# Side-chain changes in a minibinder against a YaeQ family protein

Target, a YaeQ family protein from Pseudoalteromonas: MADKSRLFKAHIDVSDIDHHRYEHKDFTLALLPNEDITHFLLKLIGYSLLPLNEANIYSPKAHVFNPDVGIQSLDERFEIWLDAGFPSIKRIDKASHKAKQIIILTPTYSDWLDENKQKLRLIDNLQLISIDNCFINNIEDNIERKLDWSVILESNKISISDNHGFYEANLNTLSLA

Starting binder, 63 residues: KPLSEMTKEELVEDLLRAFDHIIRHNGKLMKVTKGGKGKERVLAEMLDKLSRIYEAHKKAWNQ

Computed backbone of the complex, before any changes:
């Protein structure tokens, strides 16, 4: 019944001080009927971590194997494959053969890591980044259909200012040793 | 791209982009920051960030 996508108009301004990347992008992004808002925000955060003019945000499509966010290279391969949330090990393993680098951006309040740690260790090109779920929830509490984010990336910290607040979190690269 | 790999023209362009972005971010943050003490802290943090960025560019320029 309520199976319509919800359209968000986004302006994202990124200052990645460590990599000397100062970019902005305006676009429309749909929140799918079966997509929760936490995953949607993690996709936008993941997009902000990558060069905005090279990265694409993907929607799920039947018969197509795509990341949540990625930088595509030649021959249907990827320089970077970023998935948000808790992808299956099977998906991660398959992606690891199609991309030079796999990034998983996951919320901190999850048993997913402990349940999958031994299998994730075997994937040589995987980087696992966690971000505090409170950061995501605080952004969600103020979200509007017109998204206007100013993002600062410095060291292992992400800061976002929108029209209603300021949010800050550590980007924790997790050890799988 | 590391600063050490930039030409002098690229260093100027990168510095100007960095300042423009950081100052614009501070403007947005000021609008949502309450209290004089909070605003003073926001300004101080911006100035520290700009200073560190300037010093890094100056060092690369002199190489």

The site consists mainly of target strands, carrying D13, H20, Y22, D148, S150, I152, E154 and F166, together with loop residues I17 and D162 through G165. The binder meets it chiefly through helix 1, with further contacts from helix 2 and an N-terminal loop.

All structures and outcomes here come from computational prediction and assessment of the interface, not from measurement. Each variant is built on and compared with the current lead, initially the starting binder.

## H25→I

Binder H25, in helix 1, hydrogen-bonds to target S150 and lies against S150 and I152. Isoleucine here is expected to reduce affinity sharply, and the change is dropped.

I25 still touches both residues, without the hydrogen bond. Binder H21 gains a bond to target S15, but binder I22 loses target I17 and binder K28 loses some contact with target D148 and S161. The branched side chain may fit poorly against the strand and unsettle its neighbours.

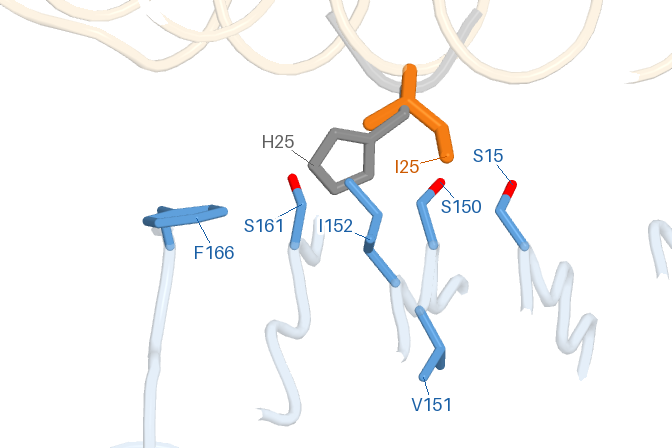
H25→I near target S150 and I152, with the old side chain in gray, the new one in orange and target residues in blue. Only one of the repeated predictions is pictured each time, with dashes for its possible hydrogen bonds; the text follows the consensus of the predictions, so the two can differ.

## L3→Y

Binder L3, in the N-terminal loop, rests against target H20. A large reduction in affinity is expected with tyrosine, so leucine stays.

The variant yields no reliable bound structure. The larger ring might not fit, but there are no dependable contacts to confirm this.

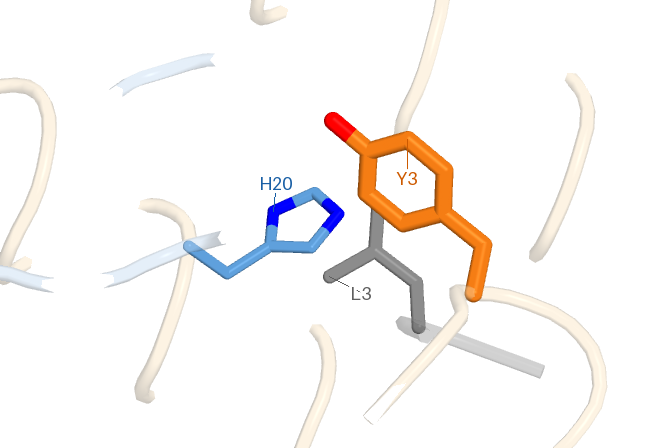
L3→Y beside target H20.

## V32→T and R52→M

Binder V32 in helix 1 touches target H164 and G165, while R52 in helix 2 forms a salt bridge with target E154. Together the changes are expected to reduce affinity, and neither is kept.

T32 retains the loop contacts, M52 only grazes E154, and binder I22 and I53 lose target I17. Added polarity at position 32 may be unfavorable, though this variant cannot separate the two effects.

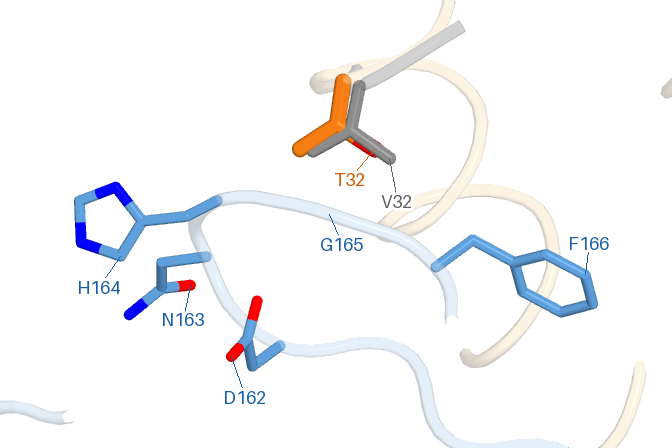
V32→T beside target H164 and G165.

## H25→K

Lysine replaces the binder histidine that contacts target S150 and I152. This is expected to reduce affinity greatly, and H25 remains.

No trustworthy binding arrangement emerges. A long, charged side chain could be hard to accommodate against these uncharged residues, but that is conjecture.

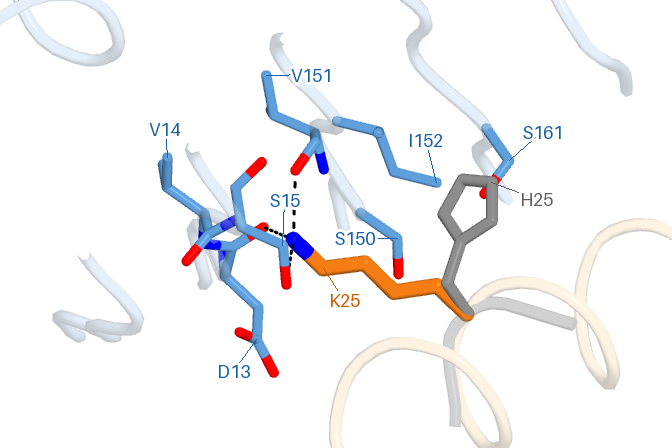
H25→K near target S150, V151 and I152.

## K49→Y

Binder K49, in helix 2, lies across target I17 and I152. Expected affinity is essentially unchanged with tyrosine, and the current lead stands.

Y49 covers the same isoleucines, suggesting that either a ring or the hydrocarbon part of lysine can serve. Binder H21 loses its bond to target D13, and binder I22 and I53 lose target I17, without evident net cost.

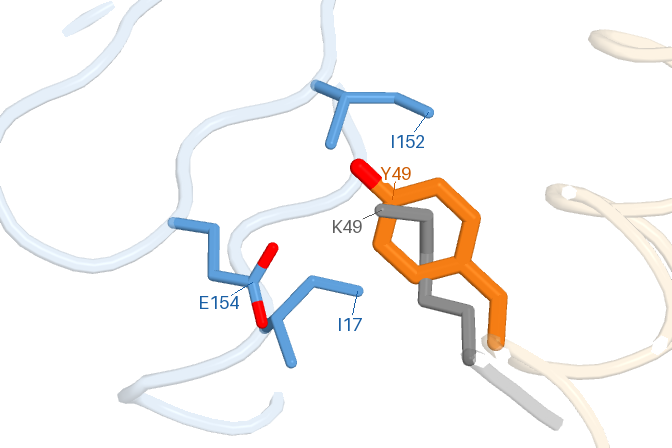
K49→Y near target I17, I152 and E154.

## D14→N and I22→L

In helix 1, binder D14 makes only marginal contact with target H20 and Y22, and binder I22 touches target I17. The pair is expected to enhance affinity substantially and becomes the current lead.

N14 hydrogen-bonds to the backbone of target H20 and meets Y22, while L22 reaches both I17 and I152. Unlike aspartate, asparagine can donate a hydrogen bond, and leucine may fit the hydrophobic patch better. Either change or both could account for the gain.

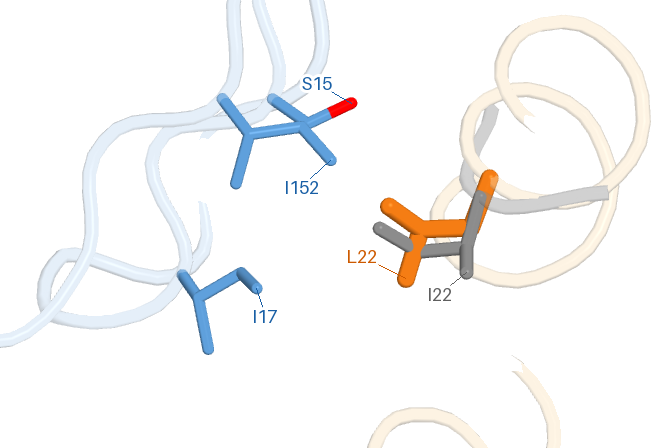
I22→L near target S15, I17 and I152.

## A18→L and H25→S

Binder A18, in helix 1, sits against target Y22, and H25 contacts target S150 and I152. This combination is expected to reduce affinity markedly and is set aside.

L18 still meets Y22, whereas S25 scarcely reaches its partners. Binder K28 trades its bond to target N163 for bonds to S150 and the D148 backbone. Crowding at position 18, lost contact at position 25, or both may be responsible.

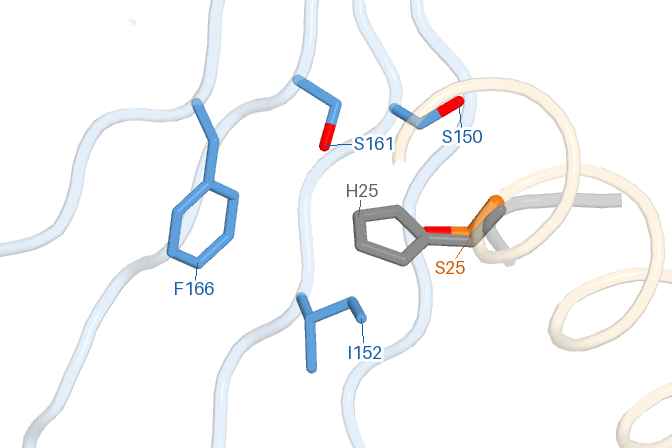
H25→S near target S150, I152, S161 and F166.

## H21→N

Binder H21, in helix 1, hydrogen-bonds to target D13 and also touches Y22 and E23. Asparagine is expected to enhance affinity, and it joins N14 and L22 in the current lead.

N21 stays against D13 and bonds to the backbones of target V14 and E23. Binder R17 and H25 also gain backbone bonds, to target Y22 and S150 respectively. The compact amide, both a donor and an acceptor, probably matches the exposed strand backbone and lets the helix seat better.

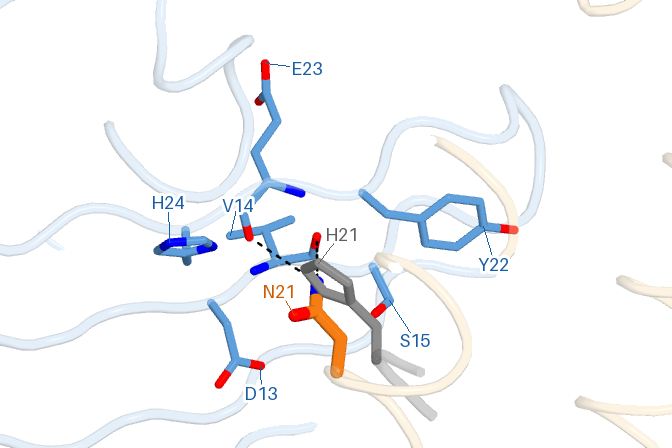
H21→N near target D13, V14, Y22 and E23.

## V32→E and R52→K

Binder V32 contacts target H164 and G165, and R52 pairs with target E154. Reduced affinity is expected from these changes, so neither carries forward.

E32 still touches the loop, but K52 finds no stable partner despite its positive charge, and binder K49 loses target I152. As with threonine, a polar replacement for valine may be unfavorable, although it is again not isolated.

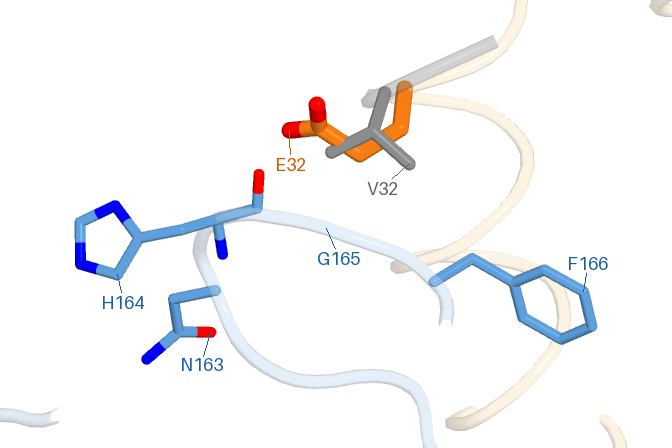
V32→E beside target H164 and G165.

## R24→K

Binder R24, in helix 1, forms a salt bridge with target D13. Lysine is expected to leave affinity about the same, and arginine is retained.

K24 only brushes target D13 and S150, while binder N14 gains contact with target Y22. The salt bridge appears to contribute little, perhaps because water competes for these charged groups.

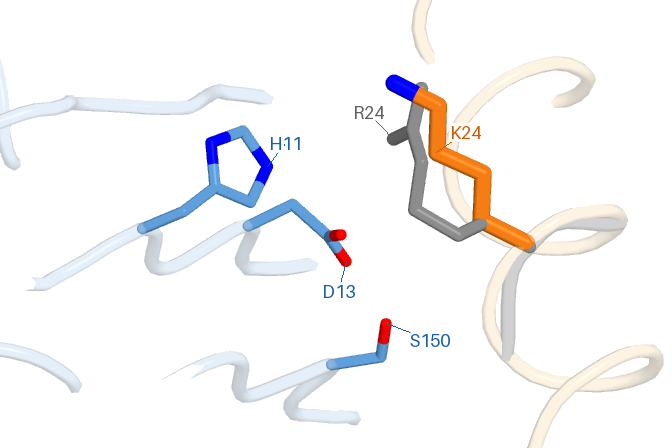
R24→K near target H11, D13 and S150.

## R17→V and R24→L

Binder R17, in helix 1, lies against target Y22 and bonds to its backbone, while R24 pairs with target D13. No appreciable shift in affinity is expected, and the current lead stays.

V17 keeps the Y22 contact without the bond, and L24 hardly reaches D13. Neither arginine seems essential, although opposing effects could cancel.

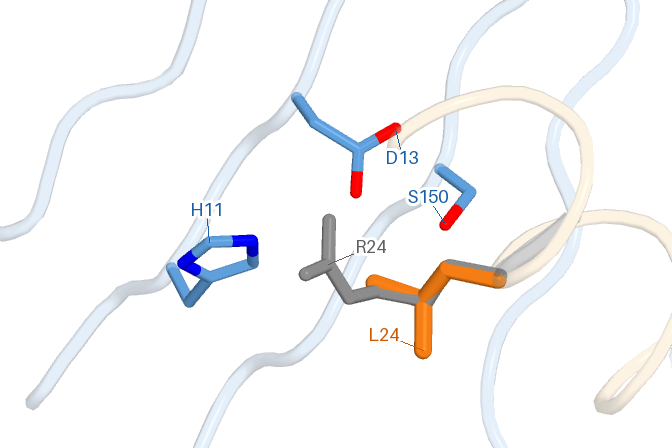
R24→L near target H11, D13 and S150.

## R52→N

This change removes the binder arginine that pairs with target E154. Affinity is expected to hold steady, and the change is not adopted.

N52 has no persistent target contact, and binder K49 loses target I17 and I152. This salt bridge also looks dispensable, which points to position 32 as the likelier source of the losses in the earlier paired variants.

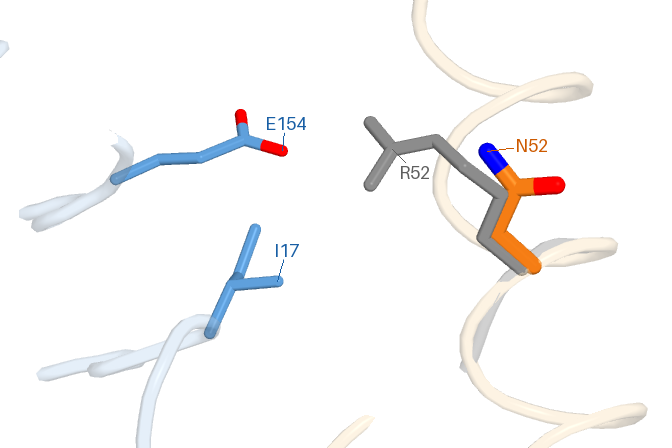
R52→N near target I17 and E154.

## R17→Q and N21→M

Binder R17 bonds to the backbone of target Y22, and N21 to the backbones of target V14 and E23. The variant is expected to reduce affinity and is discarded.

Q17 still touches Y22 and M21 spreads over D13, V14, Y22 and E23, but these backbone bonds disappear. Because valine was tolerated at position 17 in another pair, the missing amide at position 21 is the more plausible cause.

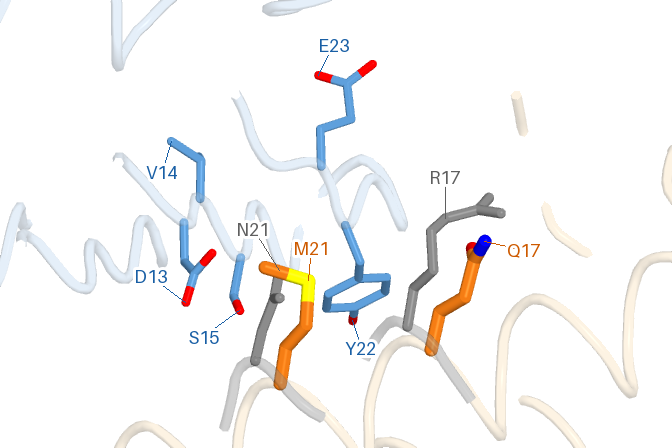
N21→M and R17→Q near target D13, V14, Y22 and E23.

## K28→Y

Binder K28, in helix 1, forms a salt bridge with target D148, bonds to N163 and touches S150, S161 and D162. With tyrosine, a steep reduction in affinity is expected, so lysine stays.

Y28 preserves the contacts with S161, D162 and N163 but loses D148 and S150. Binder N21 also exchanges its bonds to target V14 and E23 for bonds to D13 and S150. The neutral ring probably suits this acidic patch poorly and may displace the helix.

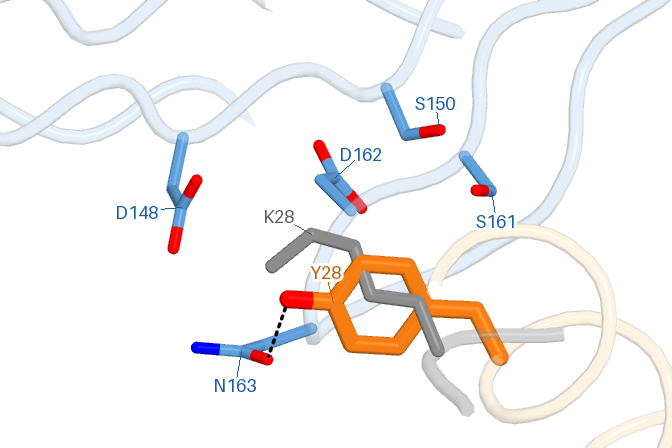
K28→Y near target D148, S161, D162 and N163.

## A18→L and L29→F

In helix 1, binder A18 touches target Y22 and L29 touches target F166. Enlarging both is expected to reduce affinity, and neither change is kept.

Each keeps its partner, but binder L22 loses target I152 and H25 loses its bond to the S150 backbone. Binder R41 gains a salt bridge with target E168 while approaching the like charge of K157. Extra bulk may shift the binder; A18→L is suspect, having now appeared in two unfavorable pairs.

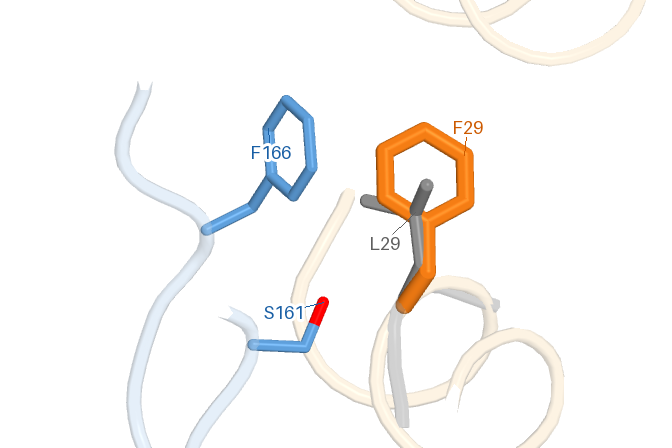
L29→F near target S161 and F166.

## H25→S

In the current lead, binder H25 bonds to target S161 and the S150 backbone, and also touches I152, S159 and F166. Serine alone is expected to make little difference to affinity, and histidine remains.

S25 makes only glancing contacts, so the contacts do not explain this tolerance. A small residue may avoid the poor fit inferred for isoleucine and lysine. The result also casts further suspicion on A18→L, although the earlier serine variant lacked N21.

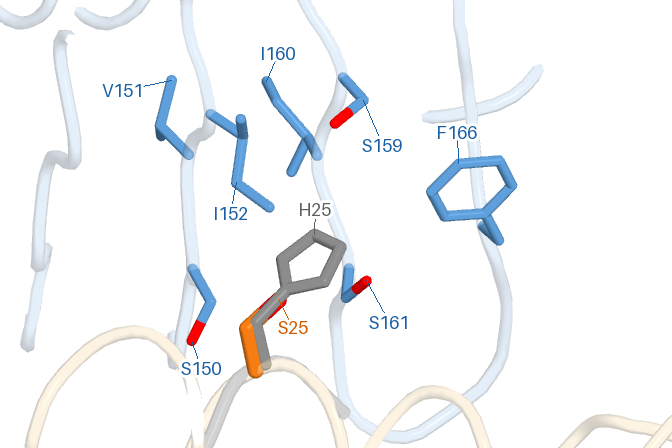
H25→S near target S150, I152, S161 and F166.

## The resulting design

The best design overall carries D14→N, H21→N and I22→L. Its interface is predicted with confidence, and its expected affinity is much higher than that of the starting binder.

Final binder: KPLSEMTKEELVENLLRAFDNLIRHNGKLMKVTKGGKGKERVLAEMLDKLSRIYEAHKKAWNQ

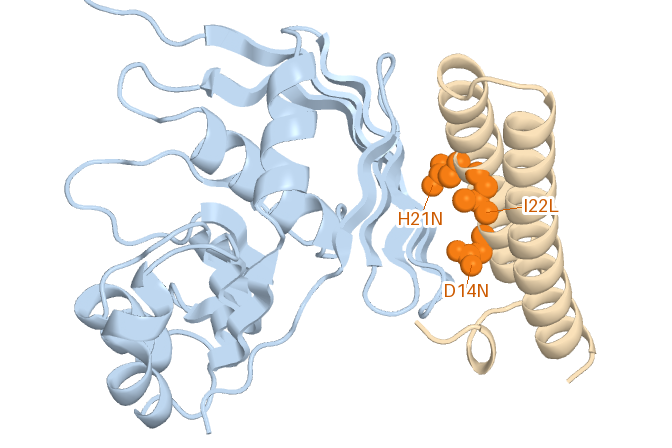
The final complex, with the target in pale blue, the binder in pale orange and side chains that differ from the start as orange spheres.

## What the target wants from a binder

The predictions favor a helix that combines backbone hydrogen bonds with modestly sized hydrophobic residues. Asparagine at binder position 21 engages the backbones of target V14 and E23. Favored as a pair are binder N14, bonding to the target H20 backbone, and L22, beside target I152. Position 28 is best served by lysine facing target D148.

The predictions also favor keeping binder L3 and, less certainly, A18, L29 and V32. Position 25 accepts histidine or, with N21 present, serine. Positions 17, 24, 49 and 52 appear more permissive, and the salt bridges to target D13 and E154 seem optional.

The changes to avoid are tyrosine at binder position 3 or 28 and isoleucine or lysine at position 25. On evidence from paired changes only, the predictions also disfavor added bulk at position 18, methionine at position 21 and polar residues at position 32.